# Designing a minibinder against a bacterial large polyvalent protein associated domain-containing protein

The target is a bacterial large polyvalent protein associated domain-containing protein, or possibly one domain of it.

Target sequence: MTNYTFEEIKGLLLKSIQEHDFESELRLCFHDNPNEYMIIIYDDHCSFQRCGNPKEASGEYNYESLDELYKAQQVDGIVLERDWGKIKELQCTDFDILGLWD

Starting minibinder sequence: GKYSKREILELFLKYLIKEFRKLLDELEEVKKNKGDDHVEELEDLEEEVKETLEEAEKMSDNQELDSEEIKDQKRRLRKLERRFREILSRLKQ

Computed backbone of the complex, before any changes:
Amino acid sequence: MTNYTFEEIKGLLLKSIQEHDFESELRLCFHDNPNEYMIIIYDDHCSFQRCGNPKEASGEYNYESLDELYKAQQVDGIVLERDWGKIKELQCTDFDILGLWD
Amino acid sequence: GKYSKREILELFLKYLIKEFRKLLDELEEVKKNKGDDHVEELEDLEEEVKETLEEAEKMSDNQELDSEEIKDQKRRLRKLERRFREILSRLKQ
């Protein structure tokens, strides 16, 4: 799971929405960070957030593209472009359901 | 692509139904472990998960939903599943 590049993940997210009209939710965990984060792909935008119960969740930060999301710094100081190598685990059961990854 | 929107919804609902059933099993174990702690919250969550599971099962049988209704219901059910998981995780602590 952690051996996927951002470009590979971007391709899978785009395929899920463009070919299947499926708004996939990709969960991310980083080394040395107990929080879980999420990327959601929509048909005309995407979002990034810190997961949590209602009081601790950050809410969705929206972007027009995955490339903008990749470079943004609005959630816990995380910049995915800088921090991609720090990802401990990627999980997306939607990709499993759609047969998008092995 | 390769599947219709209806076929994709059916795969998703099958997955979600399984996840809601797993949630009920986990909730039963948490109730055993917590004794009197959070009893009302755990029972309220259990009732809501059961109601949502029944709704998902009915939706799986409903052939009349159009593609926008399917998309709306997927969004709603996914948000509920996420909320249920987050609540249960907090109550386990």
């Amino acid at each position: 799971m952690t051996n996927y590049t951002f470009e590979e993940i971007k391709g899978l997210l785009l395929k899920s929405i463009q070919e299947h009209d499926f708004e996939s939710e990709l969960r991310l965990c980083f080394h040395d960070n107990p929080n879980e984060y999420m990327i959601i792909i929509y048909d005309d935008h995407c979002s990034f957030q810190r997961c949590g119960n209602p009081k601790e969740a950050s809410g969705e930060y929206n972007y027009e593209s995955l490339d903008e999301l990749y470079k943004a710094q609005q959630v816990d100081g995380i910049v995915l472009e800088r921090d991609w190598g720090k990802i401990k685990e990627l999980q997306c059961t939607d990709f499993d359901i759609l047969g998008l990854w092995d | 692509g390769k599947y219709s929107k209806r076929e994709i919804l059916e795969l998703f609902l099958k997955y979600l139904i399984k996840e809601f059933r797993k949630l009920l099993d986990e909730l039963e174990e948490v109730k055993k472990n917590k004794g009197d702690d959070h009893v009302e919250e755990l029972e309220d969550l259990e009732e809501e998960v059961k109601e949502t599971l029944e709704e998902a099962e009915k939706m799986s049988d409903n052939q009349e939903l159009d593609s926008e209704e399917i998309k709306d219901q997927k969004r709603r059910l996914r948000k509920l599943e996420r909320r249920f998981r987050e609540i249960l995780s907090r109550l386990k602590q």

All structures and binding effects described here are computational predictions, and none has been measured.

## Trial 1: K5D

K5D underperforms the starting design, our first baseline, in silico. Lys5, in the binder's first helix, lies against Asp21 in a target loop and forms a salt bridge with it. Aspartate shortens the side chain and reverses its charge, probably turning attraction into repulsion. The variant cannot be placed reliably on the target, and Lys5 stays.

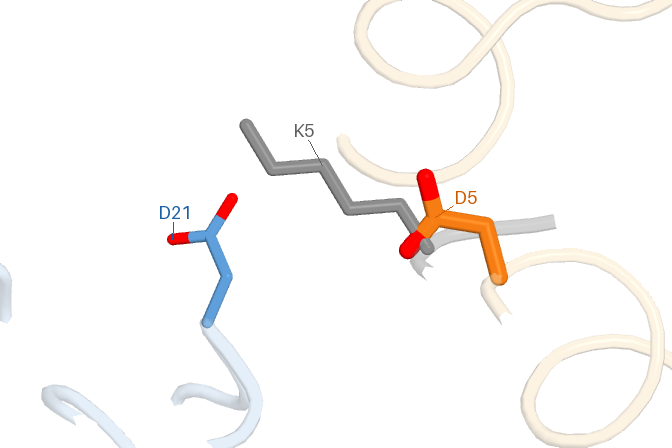
K5D near target Asp21, with the old side chain in gray, the new one in orange and target residues in blue. Dashes in these pictures mark polar contacts in a single prediction; a bond that most other predictions lack is treated as absent in the text.

## Trial 2: F12K

F12K is predicted to destabilize the complex. Phe12, further along binder helix 1, rests against the target's Phe22. Lysine replaces that aromatic surface with a flexible chain whose charged tip prefers water, which seems a poor match for a phenyl ring. No dependable binding mode emerges, and the baseline keeps phenylalanine.

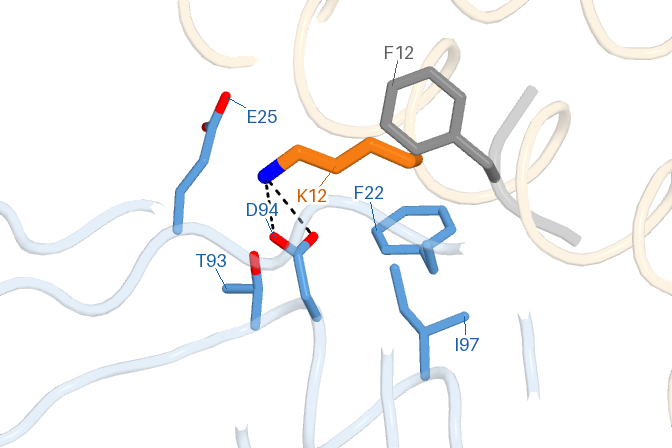
F12K with target Phe22, Glu25, Thr93, Asp94 and Ile97.

## Trial 3: K5E/E86P/R90Y

The triple mutant K5E/E86P/R90Y underperforms in silico and is dropped. In binder helix 3, Glu86 touches target Gly52 and hydrogen-bonds to its backbone, while Arg90 leans on target Asn53. Proline could distort this helix, and Glu5 repeats the charge reversal facing target Asp21. Either might be responsible, but the variant's placement is uncertain and the effects cannot be separated from that of Tyr90.

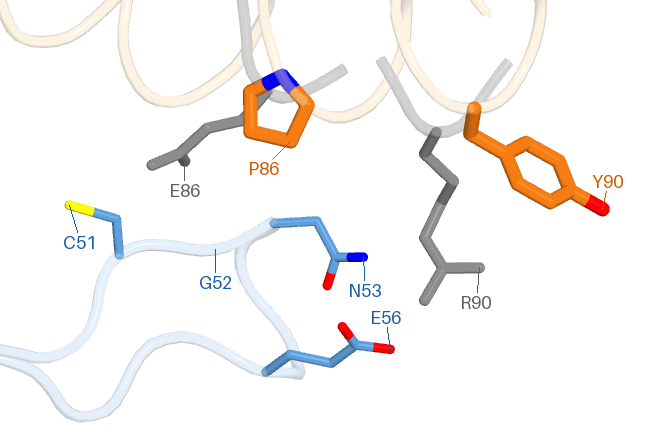
E86P and R90Y laid onto the baseline pose, near target Cys51, Gly52 and Asn53.

## Trial 4: R75Y/R78L

R75Y/R78L is predicted to destabilize the complex severely. Both arginines project from binder helix 3 toward acidic target residues: Arg75 pairs with Glu23, and Arg78 with Glu25 and Asp94. Neither tyrosine nor leucine can make these salt bridges, and the model finds no convincing arrangement for the pair of proteins. Positive charge here likely matters, so both arginines remain.

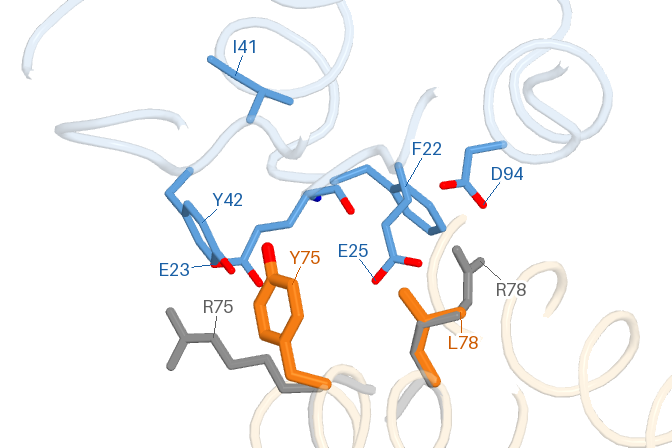
R75Y and R78L superimposed on the baseline pose, with target Glu23, Glu25 and Asp94.

## Trial 5: K71Y/R75H

With K71Y/R75H, the design underperforms in silico. Binder Lys71, a turn before Arg75, forms salt bridges with target Asp21 and Asp43. Tyrosine is neutral, and histidine is short and mostly uncharged, a weak substitute for arginine opposite target Glu23. The variant has no trustworthy docking and is set aside, plausibly another case of too little positive charge against an acidic surface.

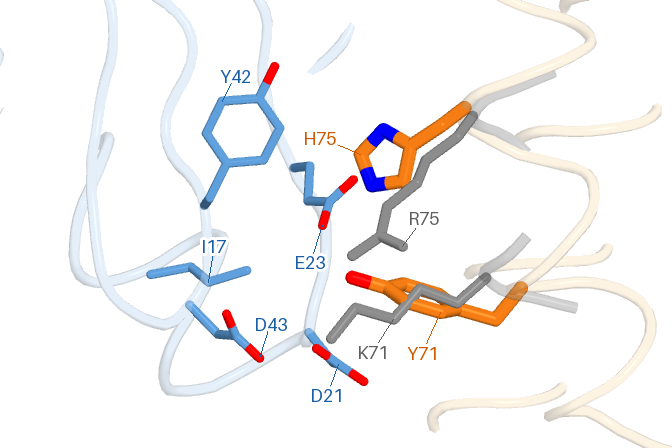
K71Y and R75H laid onto the baseline pose, near target Asp21, Glu23 and Asp43.

## Trial 6: E86R

E86R leaves the predicted stability of the complex essentially unchanged. The binder's glutamate hydrogen-bonds to the backbone of target Gly52; arginine bonds to the backbone of Cys51 instead and lies along Gly52 and Asn53. Opposite charges do about equally well, suggesting that this target loop cares little about the sign of the charge. Glu86 stays for now.

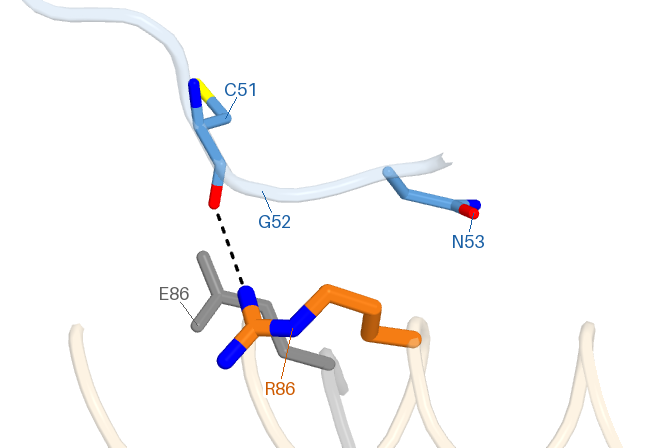
E86R beside target Cys51, Gly52 and Asn53.

## Trial 7: K5R/F12Y/K74N

K5R/F12Y/K74N is predicted to destabilize the complex. The helix 1 mutations are conservative, keeping the charge at binder position 5 and the ring at 12. In helix 3, Lys74 lies against target Phe22 and hydrogen-bonds to the backbone of Glu23, which the shorter asparagine may struggle to reach. With the docking unresolved, no single mutation can be blamed, and none is kept.

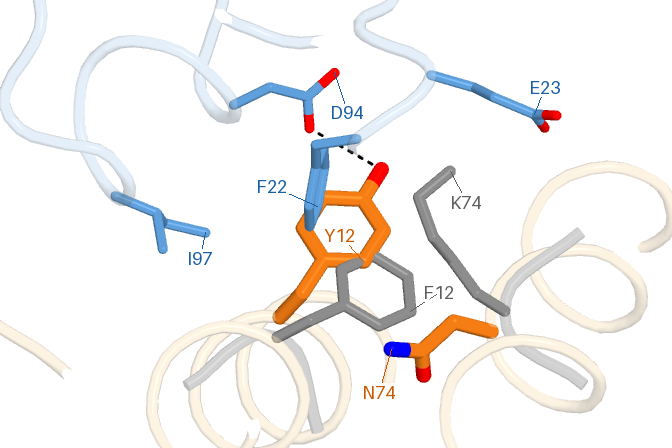
F12Y and K74N with target Phe22, Glu23, Asp94 and Ile97.

## Trial 8: N62E/E86Y/R90V

N62E/E86Y/R90V outperforms the baseline in silico, and all three mutations are carried forward. Binder Tyr86 gives up glutamate's backbone hydrogen bond but spreads across target Gly52, Asn53 and Pro54. Glycine and proline offer surfaces well suited to a flat ring. Val90 loses arginine's contact with target Asn53, and position 62, in a binder loop, has no persistent target contact before or after. Tyrosine is the likeliest contributor, although this trial does not isolate it.

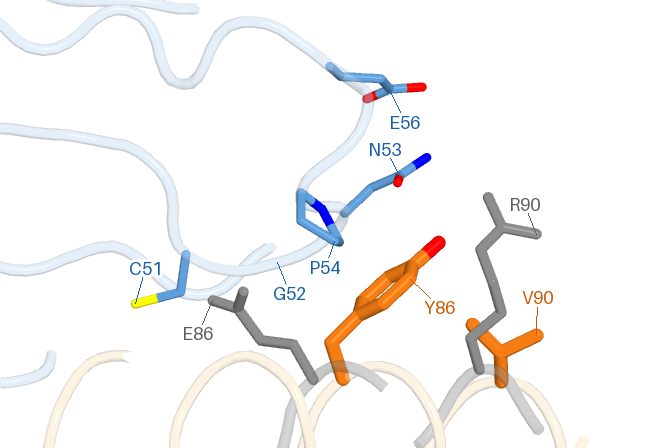
E86Y and R90V beside target Gly52, Asn53 and Pro54.

## Trial 9: Y86K

Y86K underperforms the new baseline in silico. Where the binder's tyrosine covers the target loop from Gly52 to Pro54, lysine only grazes Asn53. Elsewhere, binder Phe12 picks up target Ile97, while binder Lys71 loses its salt bridge to target Asp43. This single substitution supports the idea that the ring's broad contact is useful, and Tyr86 is retained.

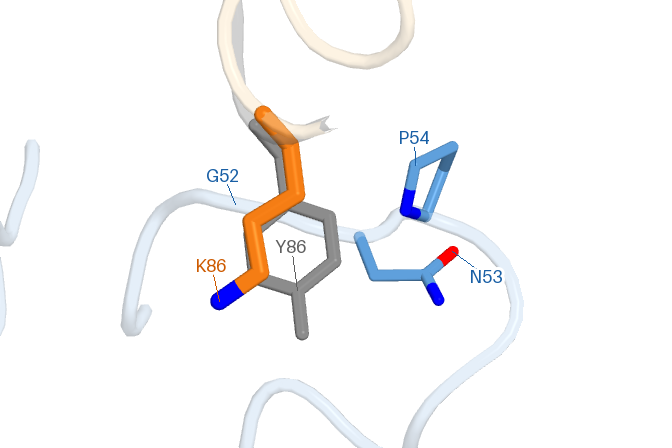
Y86K with target Gly52, Asn53 and Pro54.

## Trial 10: Y15W

Y15W performs about as well as the baseline in silico. Tyr15, in binder helix 1, sits against target Thr93 and Ile97 and hydrogen-bonds to the threonine. Tryptophan touches the same residues without that bond. Either the larger ring compensates or the bond contributes little; in any case, tyrosine stays.

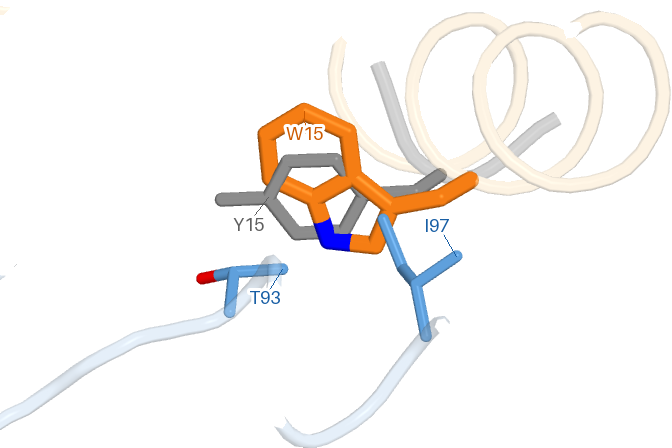
Y15W against target Thr93 and Ile97.

## Trial 11: R85I

R85I is predicted to stabilize the complex and joins the baseline. Arg85, in binder helix 3, sits close to the target's Arg27. Isoleucine removes that like-charge pairing and settles against target Gly52, Asn53 and Pro54.

The whole binder also shifts. Its Phe12 gains contact with target Asp94, Ile97 and Leu98, while its Ile8 leaves target Phe22. Binder Tyr15 loses the hydrogen bond to target Thr93, and binder Lys71 the salt bridge to target Asp43. Relieved repulsion and better nonpolar contact probably outweigh these losses.

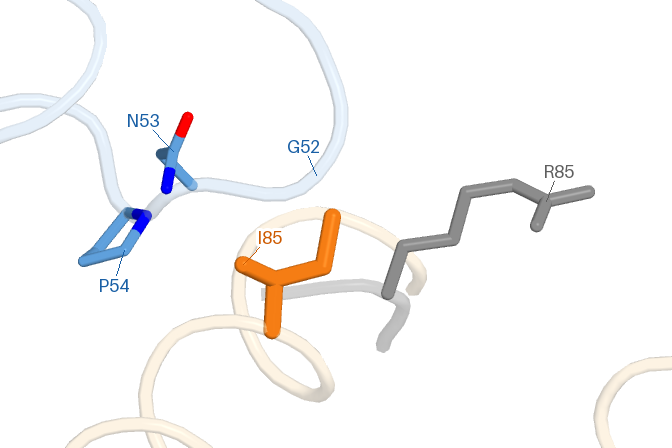
R85I near target Gly52, Asn53 and Pro54, with the old binder laid onto the new pose.

## Trial 12: R78Y

R78Y underperforms in silico, so arginine is kept. In the shifted pose, binder Arg78 forms salt bridges with target Glu23 and Glu25, whereas tyrosine merely brushes Glu25. The binder's Lys71, Lys74 and Arg82 also lose their contacts with target Asp21, Glu25 and Glu60, respectively. A new salt bridge from binder Glu81 to target Arg27 apparently cannot compensate. This acidic patch seems to need a cation more than a ring.

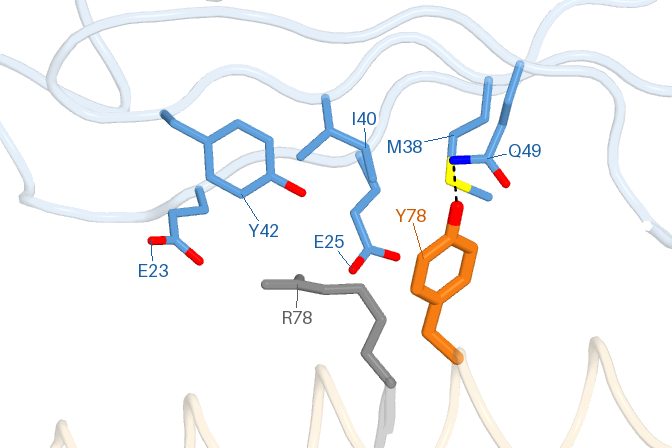
R78Y among target Glu23, Glu25, Met38 and Ile40.

## Trial 13: R82L

R82L outperforms the baseline by a wide margin in silico and is adopted. Binder Arg82, a turn beyond Arg78, reaches out to target Glu60. Leucine abandons that salt bridge and nestles against target Met38 and Cys51, whose sulfur-containing side chains suit a nonpolar partner.

Nearby, binder Arg78 gains target Met38 but releases Glu23, binder Glu81 pairs with target Arg27, and binder Ile85 leaves target Pro54. Covering the hydrophobic patch appears to be worth much more than the lost ion pair.

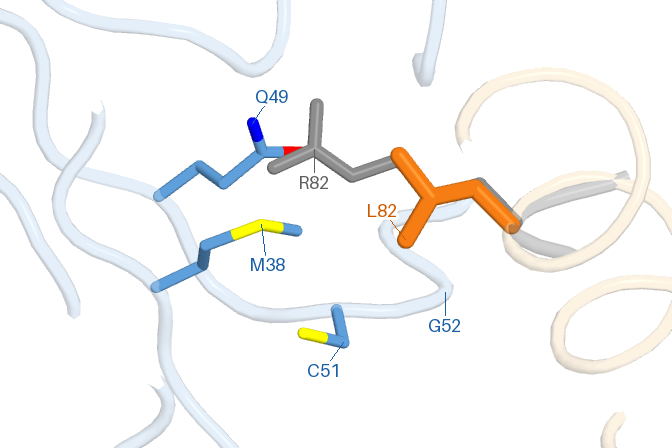
R82L near target Met38, Gln49 and Cys51, with the old binder laid onto the new pose.

## Trial 14: L82K

L82K is predicted to destabilize the complex strongly. The binder's lysine hydrogen-bonds to target Gln49 and restores the salt bridge to Glu60, but gives up leucine's contacts with Met38 and Cys51. Binder Tyr15, Arg78 and Glu81 also lose target Ile97, Met38 and Arg27, respectively. Attractive as the new polar bonds look, they seem a poor exchange for the nonpolar fit, and Leu82 remains.

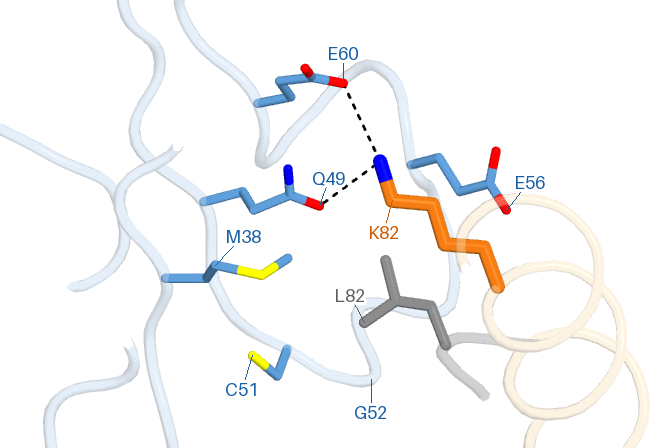
L82K with target Met38, Gln49, Cys51 and Glu60.

## Trial 15: K71Y/K74Y/R78A

K71Y/K74Y/R78A underperforms badly in silico and is discarded. In the baseline, binder Lys71 pairs with target Asp21, Lys74 with target Glu25 and Asp94, and Arg78 with target Glu25. Their long chains matter as surfaces too: the lysines touch target Phe22, and the arginine lies over target Met38 and Ile40. The mutations remove all these charges, and alanine removes bulk as well, which together probably explain why no reliable complex is modelled.

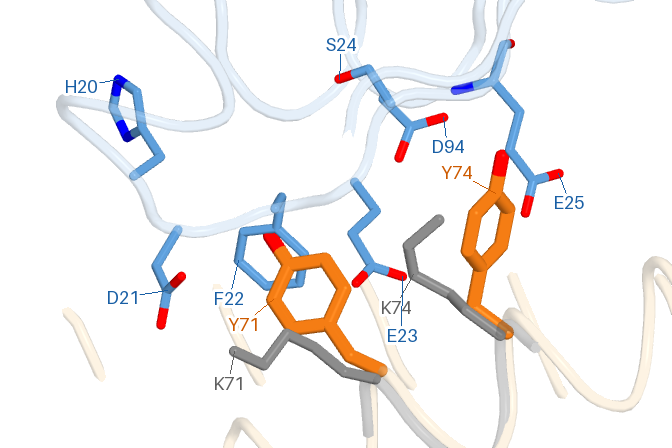
K71Y and K74Y superimposed on the baseline pose, with target Asp21, Phe22, Glu25 and Asp94.

## Trial 16: F12L/Y15R

For F12L/Y15R, the prediction is a large destabilization. Binder Phe12 now spans target Phe22, Asp94, Ile97 and Leu98, and the smaller leucine reaches only Phe22. Binder Arg15 still touches target Thr93 and Ile97 but brings a charge to a largely nonpolar surface, and binder Leu11 loses target Ile97. The shrunken contact at position 12 is a plausible cause, though arginine may share the blame. Both aromatics are kept.

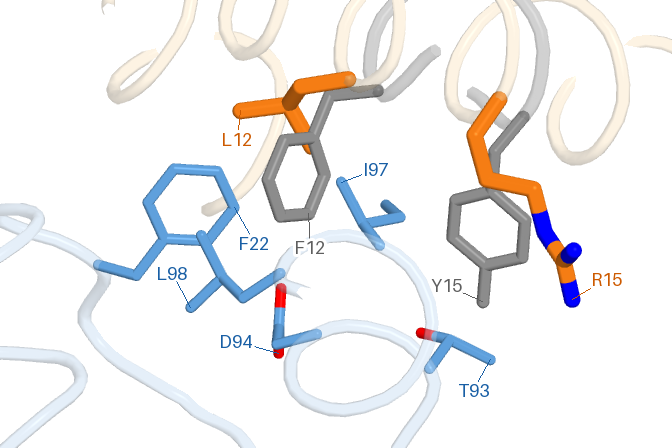
F12L and Y15R with target Phe22, Thr93, Asp94, Ile97 and Leu98.

## Trial 17: G1S/S67T

G1S/S67T is predicted to stabilize the complex, and both mutations enter the baseline. Neither original residue has a lasting target contact. Ser1, at the binder's N-terminus, just reaches target Leu98, while Thr67 in helix 3 meets target Phe22, presumably helped by its extra methyl group. Binder Ile70 also gains target Phe22, and binder Lys71 gains target Glu23, although binder Lys74 loses its hydrogen bond to that residue's backbone. Closer enclosure of Phe22 may explain the gain, but neither mutation is tested alone.

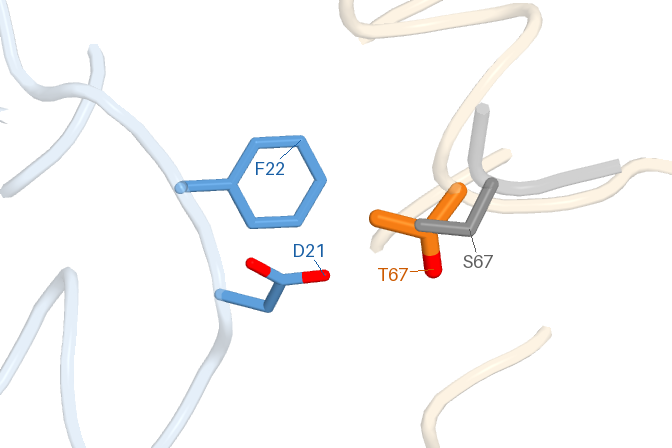
S67T beside target Asp21 and Phe22.

## Trial 18: E68G/L82R

E68G/L82R underperforms in silico and is not kept. Glycine removes a like-charge approach between binder Glu68 and target Asp21, but may also loosen helix 3. Binder Leu82, by now touching target Cys51 and Asn53 with a backbone hydrogen bond to the latter, gives way to an arginine that bonds to target Gln49 and Glu60. Binder Tyr15, Lys71 and Ile85 lose close contact with target Ile97, Asp21 and Cys51, respectively. The resemblance to L82K points to position 82, leaving the effect of E68G unknown.

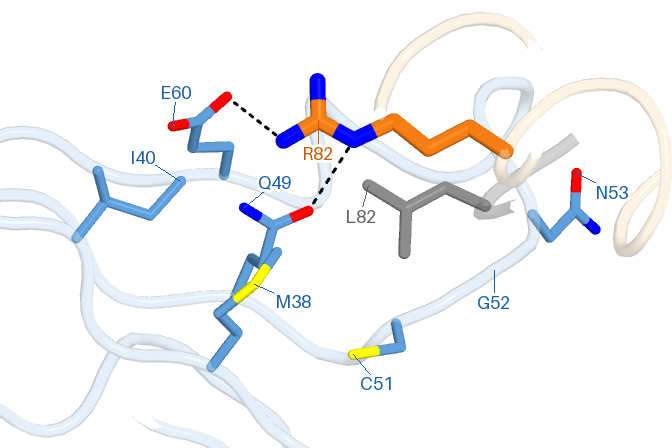
L82R among target Met38, Gln49, Cys51, Asn53 and Glu60.

## Trial 19: E81A

E81A is predicted to destabilize the complex. Glu81, in binder helix 3, forms a salt bridge with target Arg27, while alanine makes no sustained contact. Losing that pair is the simplest explanation, and it fits the earlier benefit of removing the binder's Arg85 from the same neighborhood. Glu81 stays.

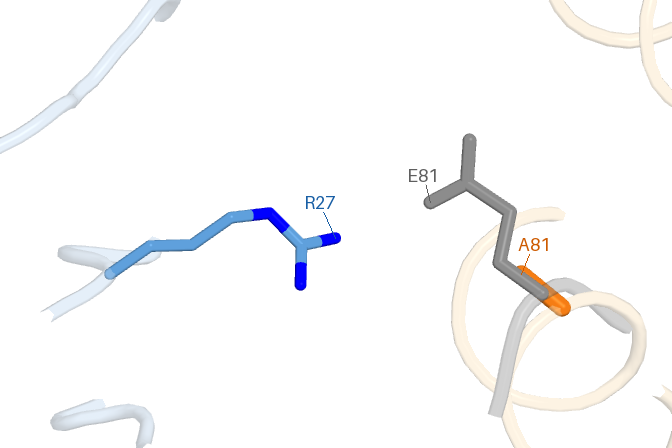
E81A opposite target Arg27.

## The final design

The best design is the baseline from trial 17, carrying G1S/N62E/S67T/R82L/R85I/E86Y/R90V. It far outperforms the starting design in silico, and its interface is modelled with confidence.

Final sequence: SKYSKREILELFLKYLIKEFRKLLDELEEVKKNKGDDHVEELEDLEEEVKETLEEAEKMSDEQELDTEEIKDQKRRLRKLELRFIYILSVLKQ

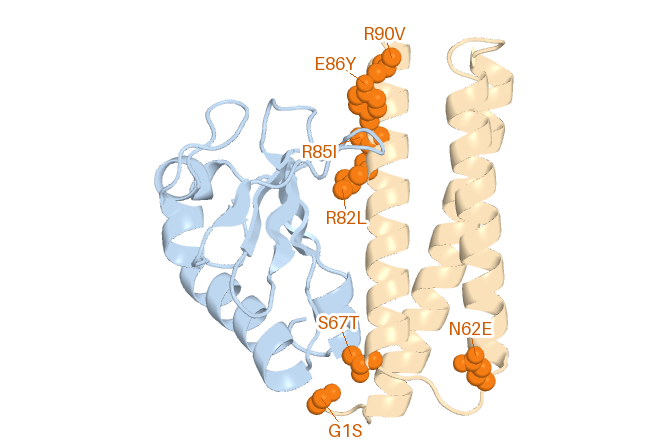
The final complex, with the target in pale blue, the binder in pale orange and side chains that differ from the start as orange spheres.

## What this target wants from a binder

The predictions favor a row of long, positive side chains on binder helix 3, with Lys71, Lys74, Arg75 and Arg78 facing target Asp21, Glu23, Glu25 and Asp94. Every variant that removes charge from this row underperforms, although only position 78 is tested alone. Opposite target Arg27 the preference reverses, favoring an acid at binder position 81 and no positive charge at 85.

Further along that helix, the predictions favor nonpolar coverage: binder Leu82 and Ile85 around target Cys51, and binder Tyr86 across target Gly52, Asn53 and Pro54. Lysine and arginine are best avoided at 82, even though both find polar partners, and lysine is a poor replacement for the ring at 86.

On binder helix 1, the preference is for Phe12 between target Phe22, Ile97 and Leu98, and for tyrosine or tryptophan at 15 against target Thr93 and Ile97. Binder Leu9, Thr67 and Ile70 help surround target Phe22. A smaller or charged side chain at binder position 12 appears unfavorable, as does an acid at position 5, at least in the starting pose.